# An antibody interface with the Chlamydia glycine cleavage system H-like protein

The target was the lipoyl-binding domain of the glycine cleavage system H-like protein from Chlamydia trachomatis serovar D.

Target sequence: IVKLGLSSQMREHLGNILHIDLPSLGAFIKEGEKLCILESSKSAIEVLSPVSGEVLEVNTALEDDILPVNNATESEGWFVVLQ

Starting antibody Fv, each chain numbered sequentially: VH: EVQLVESGGGLVQPGGSLRLSCAASGFTFSDYYMNWVRQAPGKGLEWVGEIKIKKFSYTTHYAESVKGRFTISRDDSKNSLYLQMNSLKTEDTAVYYCARDEIEVFGNLYTSYGFDPWGQGTTVTVSS VL: DIVMTQTPLSLSVTPGQPASISCKSSQSSHASIIRKYLNWVLQKPGQSPQRLIYEWKNRSSGVPDRFSGSGSGTDFTLKISRVEAEDVGVYYCMQEYSPPTFGQGTKLEIK

In silico complex, binder last:
């Protein structure tokens, strides 16, 4: 079981995040495949999964309120839990 | 200069096999995802498949129309991309292009800016 | 798969006049992100395709500023402010948000 999100260093590299496309609950994601897509002011950035697994939890609150990704990146700003 | 050159096209009967090659030069081939795109005579462009880089285990993806019949591979030491085509059908008749996906990678983050450049194409004809 | 629908499929333009090509994505969800994967590709007669526009509005290096891309929601437009003879060819929109797909192409000809 792995909880995935951005490190603060990665968030700082990307700048302010405006939106996230999250995967579906129950989807199987292979290592190196698209986990989610982040929108910054400049570009769309794909986050590729570091491990293979099934999506157990998705932080759906981020679709309505992106602030935790920017302001609480390594705590409330998590994206998904994989098994 | 950045350059892609396809080869290996020809005439083949339905049910046959053919292997295409794409030779890359002028850039660090191993840093870029690569794609095959085809164009049937008088028709538009159709994506065939992609292959990622070593960092992402050379993972491949294919258009549904070719899945199970075509296999993409690459040899980074030879700056070469390959398309193995098996169980060919008349609808596979097309000019086949290789194309570089212009990407930037930072850790597990990636951005794509579309296909640039494209090769000159190689013609595959599947006919009795 | 996302379907990209181009209109018109054929366009005949007097040199010096403007031209406009429309491309519509079949997927309205995630539209703000999808546009960042929207490209325009030109295939001149007898040549291979070449990238013209990336990220819906950005010109590739060497592309004249008479070409411009724009878009809102699922609707994207390529405009040529003053068509020149060298602009003849087939224009494709394409997306790479999901498995890449291309529009049907728009053939541009000179009257």

All structures and outcomes here were computed predictions, not measurements.

## The heavy-chain loops and their light-chain neighbours

The complex with heavy-chain Asn108 swapped to Leu was likely far looser than the starting one. Asn108 had hydrogen-bonded to the backbone of target Leu48 through both its backbone and its side chain. Leucine cannot make the side-chain bond, but without a reliable model of the variant, the cause remained unclear.

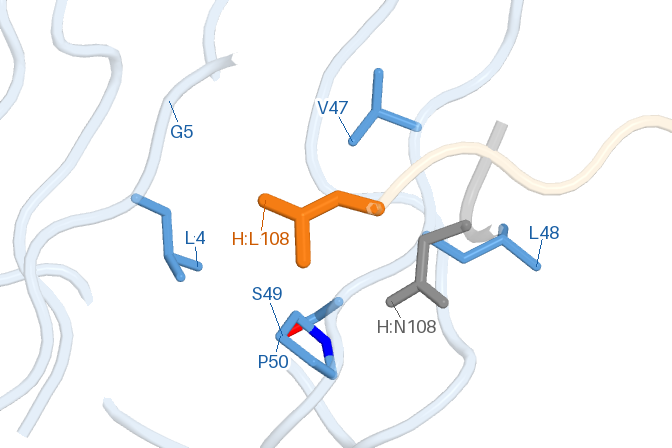
Heavy-chain Asn108 (gray) to Leu (orange), with target Val47, Leu48 and Ser49 in blue. In every panel, a dashed line is a polar contact in that particular model; only those that persist from model to model count as bonds in the text.

Applied together, heavy-chain Lys52 to Gln, heavy-chain Phe106 to Asn and light-chain Glu55 to Tyr were predicted to disfavor binding. The original residues had, respectively, bonded to the target's Gly32 backbone, rested against its His13 and bonded to its Ser43. The variant could not be placed reliably, and no single swap could be blamed.

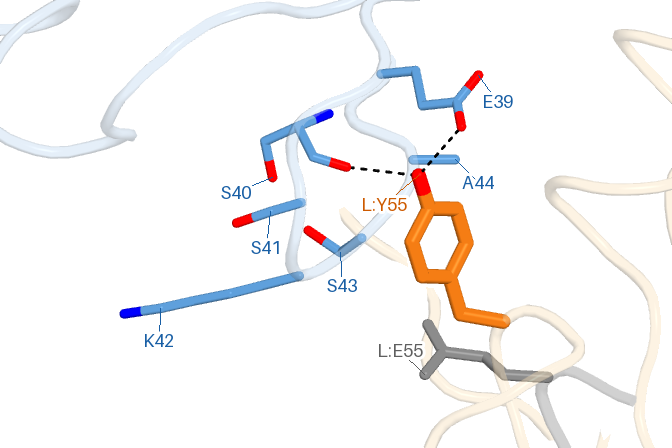
Light-chain Glu55 to Tyr, beside target Glu39 through Ala44.

The predicted affinity of the variant with heavy-chain Phe56 to Tyr and light-chain Tyr97 to Phe decreased sharply. Phe56 had lain against target Gly32 and Leu48, while Tyr97 had touched target Ile37 and hydrogen-bonded to Asp21 and, through its backbone, Lys34. One ring gained a hydroxyl and the other lost one, but the uncertain structure left the decline unexplained.

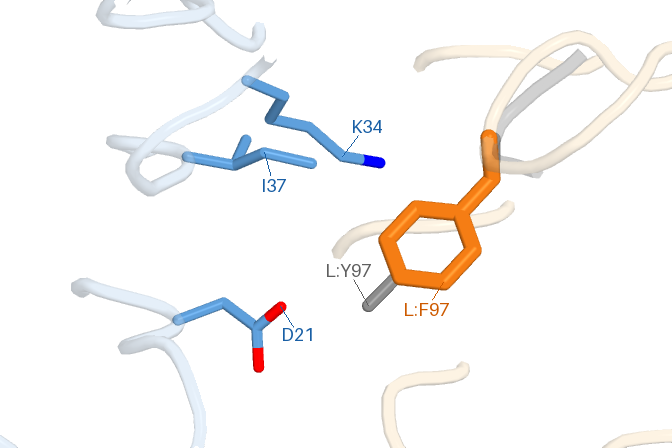
Light-chain Tyr97 to Phe, with target Asp21, Lys34 and Ile37.

With heavy-chain Leu109 to Lys introduced, computed affinity fell steeply. Leu109 had nestled among target Met10, Leu14, Ile45 and Val47, a hydrophobic patch between helix and strand. No dependable binding arrangement emerged, probably because burying a charge among these side chains is costly.

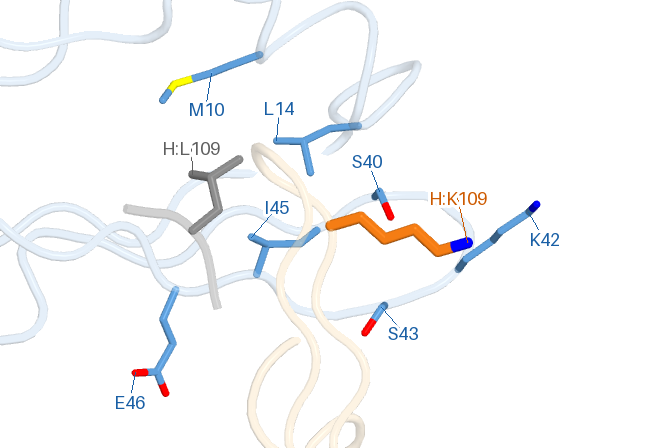
Heavy-chain Leu109 to Lys, overlaid on the earlier pose near target Met10, Leu14 and Ile45.

Combining heavy-chain Lys52 to His, heavy-chain Thr111 to Met and light-chain Ile33 to Gln seemed to hurt predicted binding badly. Lys52 had bonded to target Gly32, Thr111 had grazed target Ser43 through Ile45, and Ile33 had leaned on target Asp21, Ile37 and Glu39. Crowding or lost nonpolar contact was plausible, but the model was too uncertain to tell.

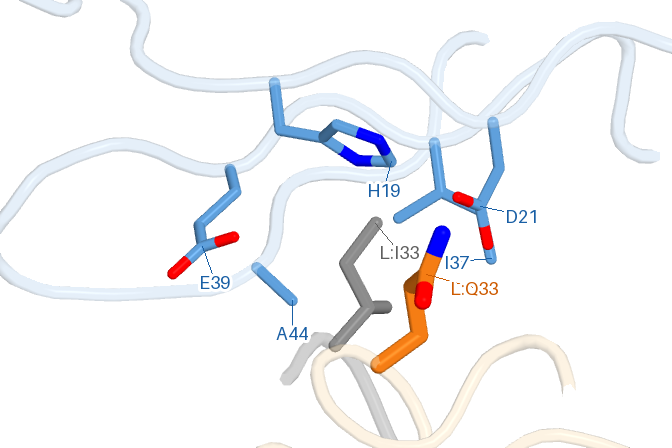
Light-chain Ile33 to Gln, overlaid on the earlier pose near target Asp21, Ile37 and Glu39.

## The target strand at Glu46 and its surroundings

The complex bearing heavy-chain Tyr110 to Val was likely far tighter than the starting one. Valine kept the backbone hydrogen bond with target Glu46 and the contact with Leu48, but gave up packing against Glu46. Heavy-chain Leu109 gained contact with target Leu6, while light-chain His30 lost its bond to target Asp21. A compact, beta-branched residue may have suited this strand-like pairing better. This variant became the working design.

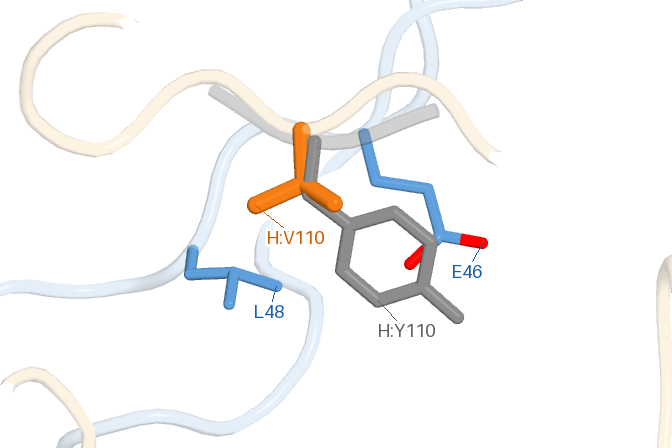
Heavy-chain Tyr110 to Val, with target Glu46 and Leu48.

Applied to the working design, heavy-chain Phe56 to Tyr and Phe106 to Asp disfavored modelled binding. Tyr56 preserved the old contacts, whereas Asp106 traded packing against target Gln9, Met10 and His13 for a hydrogen bond to His13. Bonds from heavy-chain Asn108's side chain to target Leu48 and from light-chain Tyr37 to target Glu46 also disappeared. Uncovering the helix may have mattered, though neither swap was tested alone.

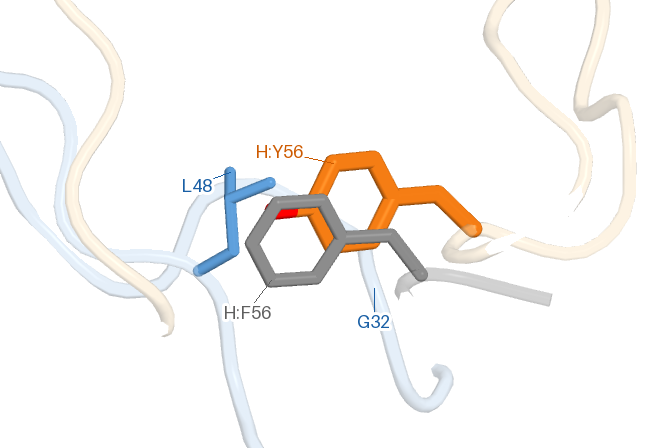
Heavy-chain Phe56 to Tyr, with target Gly32 and Leu48.

Expected affinity decreased greatly for the variant with heavy-chain Thr59 to Tyr and light-chain His30 to Asn. Thr59 had only brushed target Glu31 and Glu33, and His30 had rested against target Asp21. Tyrosine may have been too bulky beside that loop, but no trustworthy structure confirmed this.

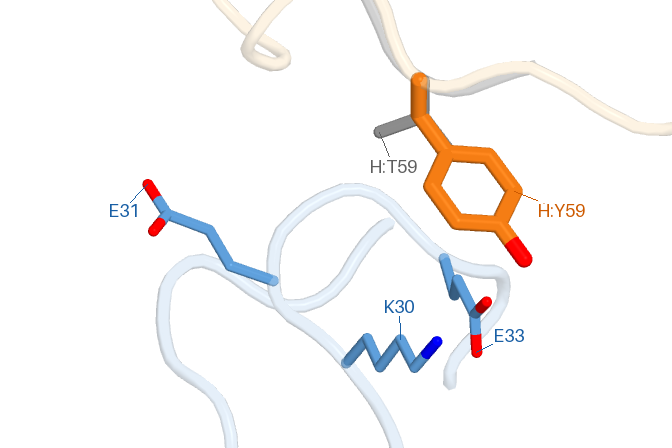
Heavy-chain Thr59 to Tyr, overlaid on the earlier pose near target Lys30, Glu31 and Glu33.

With heavy-chain Leu109 to Arg and light-chain Tyr97 to Asp introduced, predicted affinity fell sharply. The new geometry was uncertain, but the old contacts implied a charge entering the target's hydrophobic patch and an acid approaching its Asp21. The former echoed the lysine swap at 109, although either could have contributed.

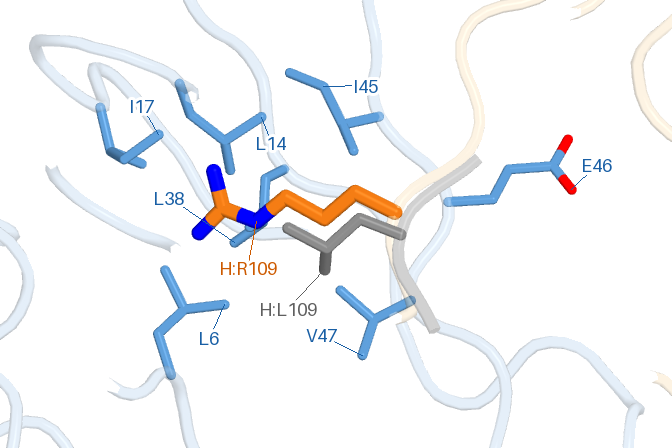
Heavy-chain Leu109 to Arg, overlaid on the earlier pose among target Leu6, Leu14, Ile45 and Val47.

## The target's acidic side chains

The pairing of heavy-chain Phe56 to Asp with light-chain Ser29 to Arg seemed to help predicted binding. Asp56 retained little contact with target Gly32 and Leu48, but Arg29 formed a salt bridge to target Glu63, where serine had lacked a steady partner. Among other shifts, light-chain His30 engaged target His19 and light-chain Tyr37 lost its bond to target Glu46. The new charge pair may have outweighed the losses. Both swaps entered the working design.

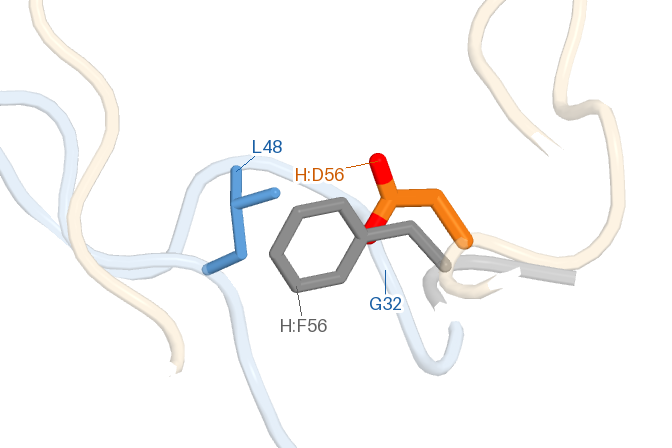
Heavy-chain Phe56 to Asp, with target Gly32 and Leu48.

The complex bearing heavy-chain Lys52 to Tyr and Val110 to Lys was likely looser than with the working design. Tyr52 settled against target Gly32, which lysine had by then only skimmed. Lys110 kept the backbone bond and added a salt bridge to target Glu46, but both it and heavy-chain Asn108 lost their packing against target Leu48. The bridge apparently did not repay such losses.

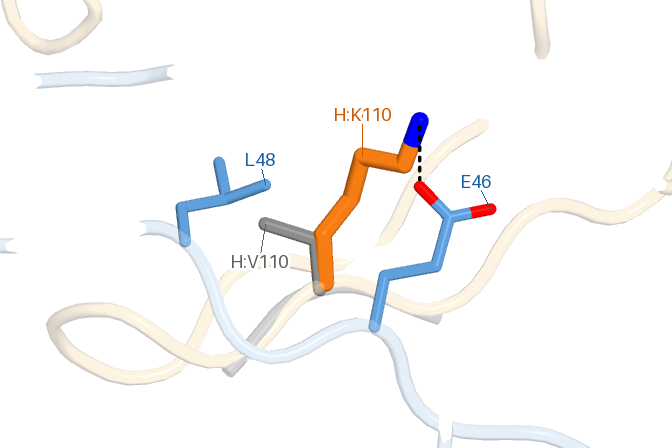
Heavy-chain Val110 to Lys, with target Glu46 and Leu48.

Applied to the working design, heavy-chain Lys52 to Tyr, Thr59 to Asn and Ser112 to Lys favored computed binding. Tyr52 made only glancing contact. Where threonine had simply touched target Glu33, Asn59 hydrogen-bonded to it and to the backbone of Glu31 and Gly32. Lys112, replacing a serine with no stable contact, formed a salt bridge to target Glu46 while Val110 stayed in place. These polar contacts plausibly explained the gain, though no swap was isolated. All three were carried forward.

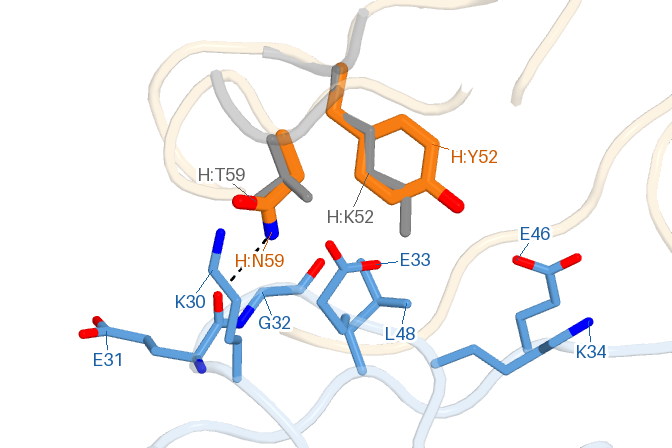
Heavy-chain Thr59 to Asn and Lys52 to Tyr, with target Glu31, Gly32, Glu33 and Glu46.

## Around target Glu39 and Asp21

Predicted affinity was roughly maintained in the variant with heavy-chain Asn108 to Tyr and light-chain Lys36 to Arg. Tyr108 lost the side-chain bond to target Leu48 but kept the backbone pairing and reached Met10. Arg36 preserved the salt bridge to target Glu39 and added bonds to the Ser41 and Lys42 backbone, while light-chain Glu55 released target Ser43. Gains and losses may have cancelled, and neither swap was kept.

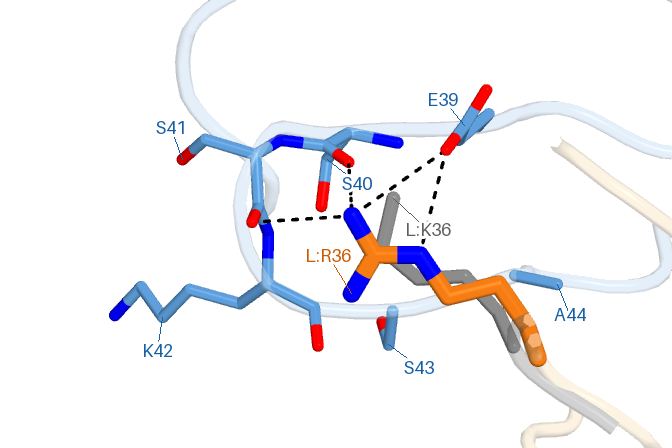
Light-chain Lys36 to Arg, beside target Glu39 through Ala44.

With heavy-chain Phe106 to Tyr and light-chain Lys36 to Phe introduced, modelled affinity held about steady. Tyr106 still covered target Met10 and His13 and added a hydrogen bond to Gln9. Phe36 lay along the target loop without the Glu39 salt bridge, which light-chain Arg35 supplied instead. The working design stayed unchanged.

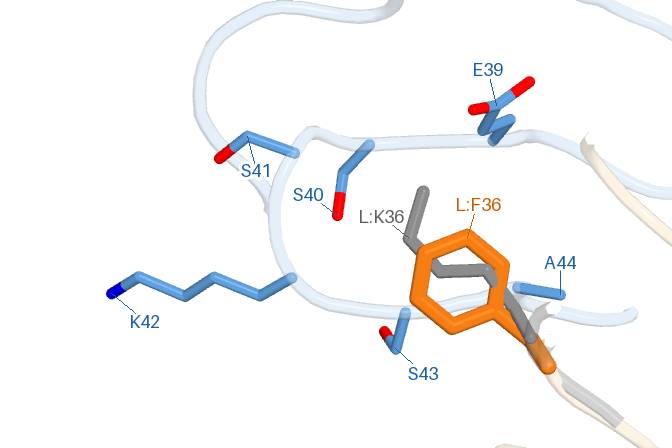
Light-chain Lys36 to Phe, beside target Glu39 through Ala44.

The light-chain Lys36 to Gly swap seemed to do essentially nothing to predicted binding. Glycine kept only a faint contact with target Ala44, and light-chain Arg35 again paired with target Glu39. That compensation may explain why a well-connected lysine was dispensable. The swap was not retained.

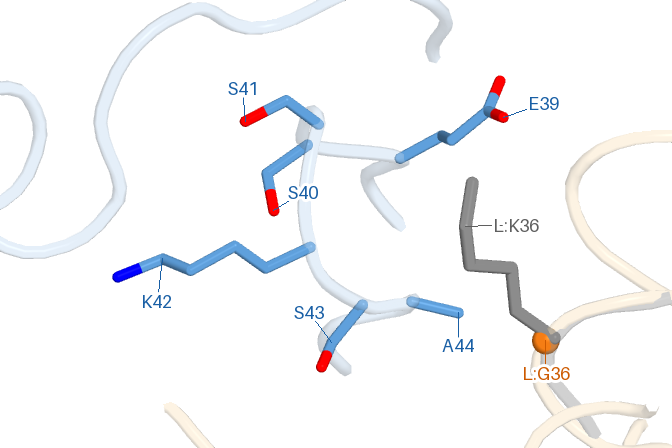
Light-chain Lys36 to Gly, beside target Glu39 through Ala44.

The complex bearing light-chain Tyr97 to Glu was likely about as tight as with the working design. Glu97 still touched target Ile37, but lost the hydrogen bonds and put a like charge near Asp21. Light-chain Arg29 switched from target Glu63 to Asp21, perhaps easing the repulsion. This swap was also left out.

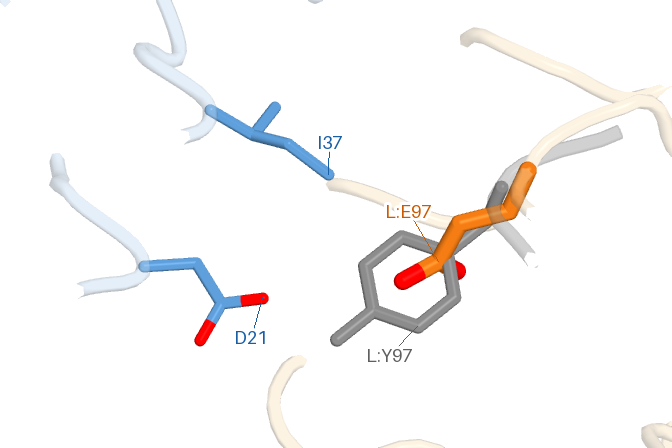
Light-chain Tyr97 to Glu, with target Asp21 and Ile37.

## The whole interface

The best design carried heavy-chain Tyr52, Asp56, Asn59, Val110 and Lys112 with light-chain Arg29. It had a confidently modelled interface and was predicted to bind far better than the start.

Its sequence: VH: EVQLVESGGGLVQPGGSLRLSCAASGFTFSDYYMNWVRQAPGKGLEWVGEIYIKKDSYNTHYAESVKGRFTISRDDSKNSLYLQMNSLKTEDTAVYYCARDEIEVFGNLVTKYGFDPWGQGTTVTVSS VL: DIVMTQTPLSLSVTPGQPASISCKSSQSRHASIIRKYLNWVLQKPGQSPQRLIYEWKNRSSGVPDRFSGSGSGTDFTLKISRVEAEDVGVYYCMQEYSPPTFGQGTKLEIK

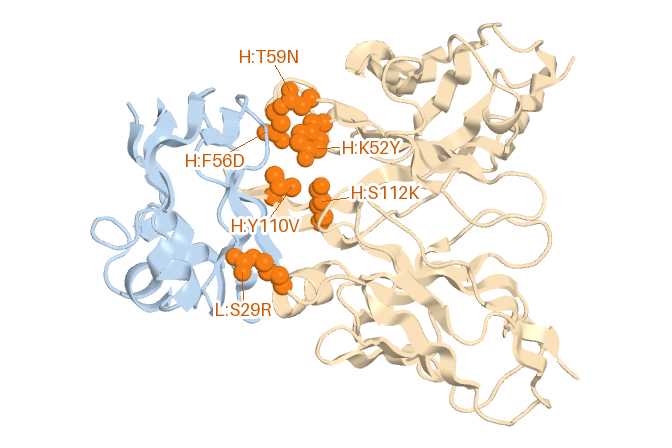
The final complex, with the target pale blue, the binder pale orange and side chains differing from the start as orange spheres.

The predictions favored a heavy-chain loop pairing its backbone with target Leu48 and Glu46 through positions 108 and 110. Its preferred side chains were hydrophobic leucine at 109, compact valine at 110 and probably an aromatic ring at 106. Asparagine or, in combination, tyrosine served at 108.

Around that core, they favored partners for the target's acids: heavy-chain Asn59 for Glu33, heavy-chain Lys112 for Glu46 and light-chain Arg29 for Glu63, each introduced alongside other swaps. Light-chain Ile33 and Tyr37 covered target Ile37, while light-chain position 36 tolerated very different residues.

They argued against a positive charge at heavy-chain 109, leucine at 108 and tyrosine at 110. Less certainly, because swaps came together, they also disfavored heavy-chain Lys110, Asp106, Asn106 and Tyr59.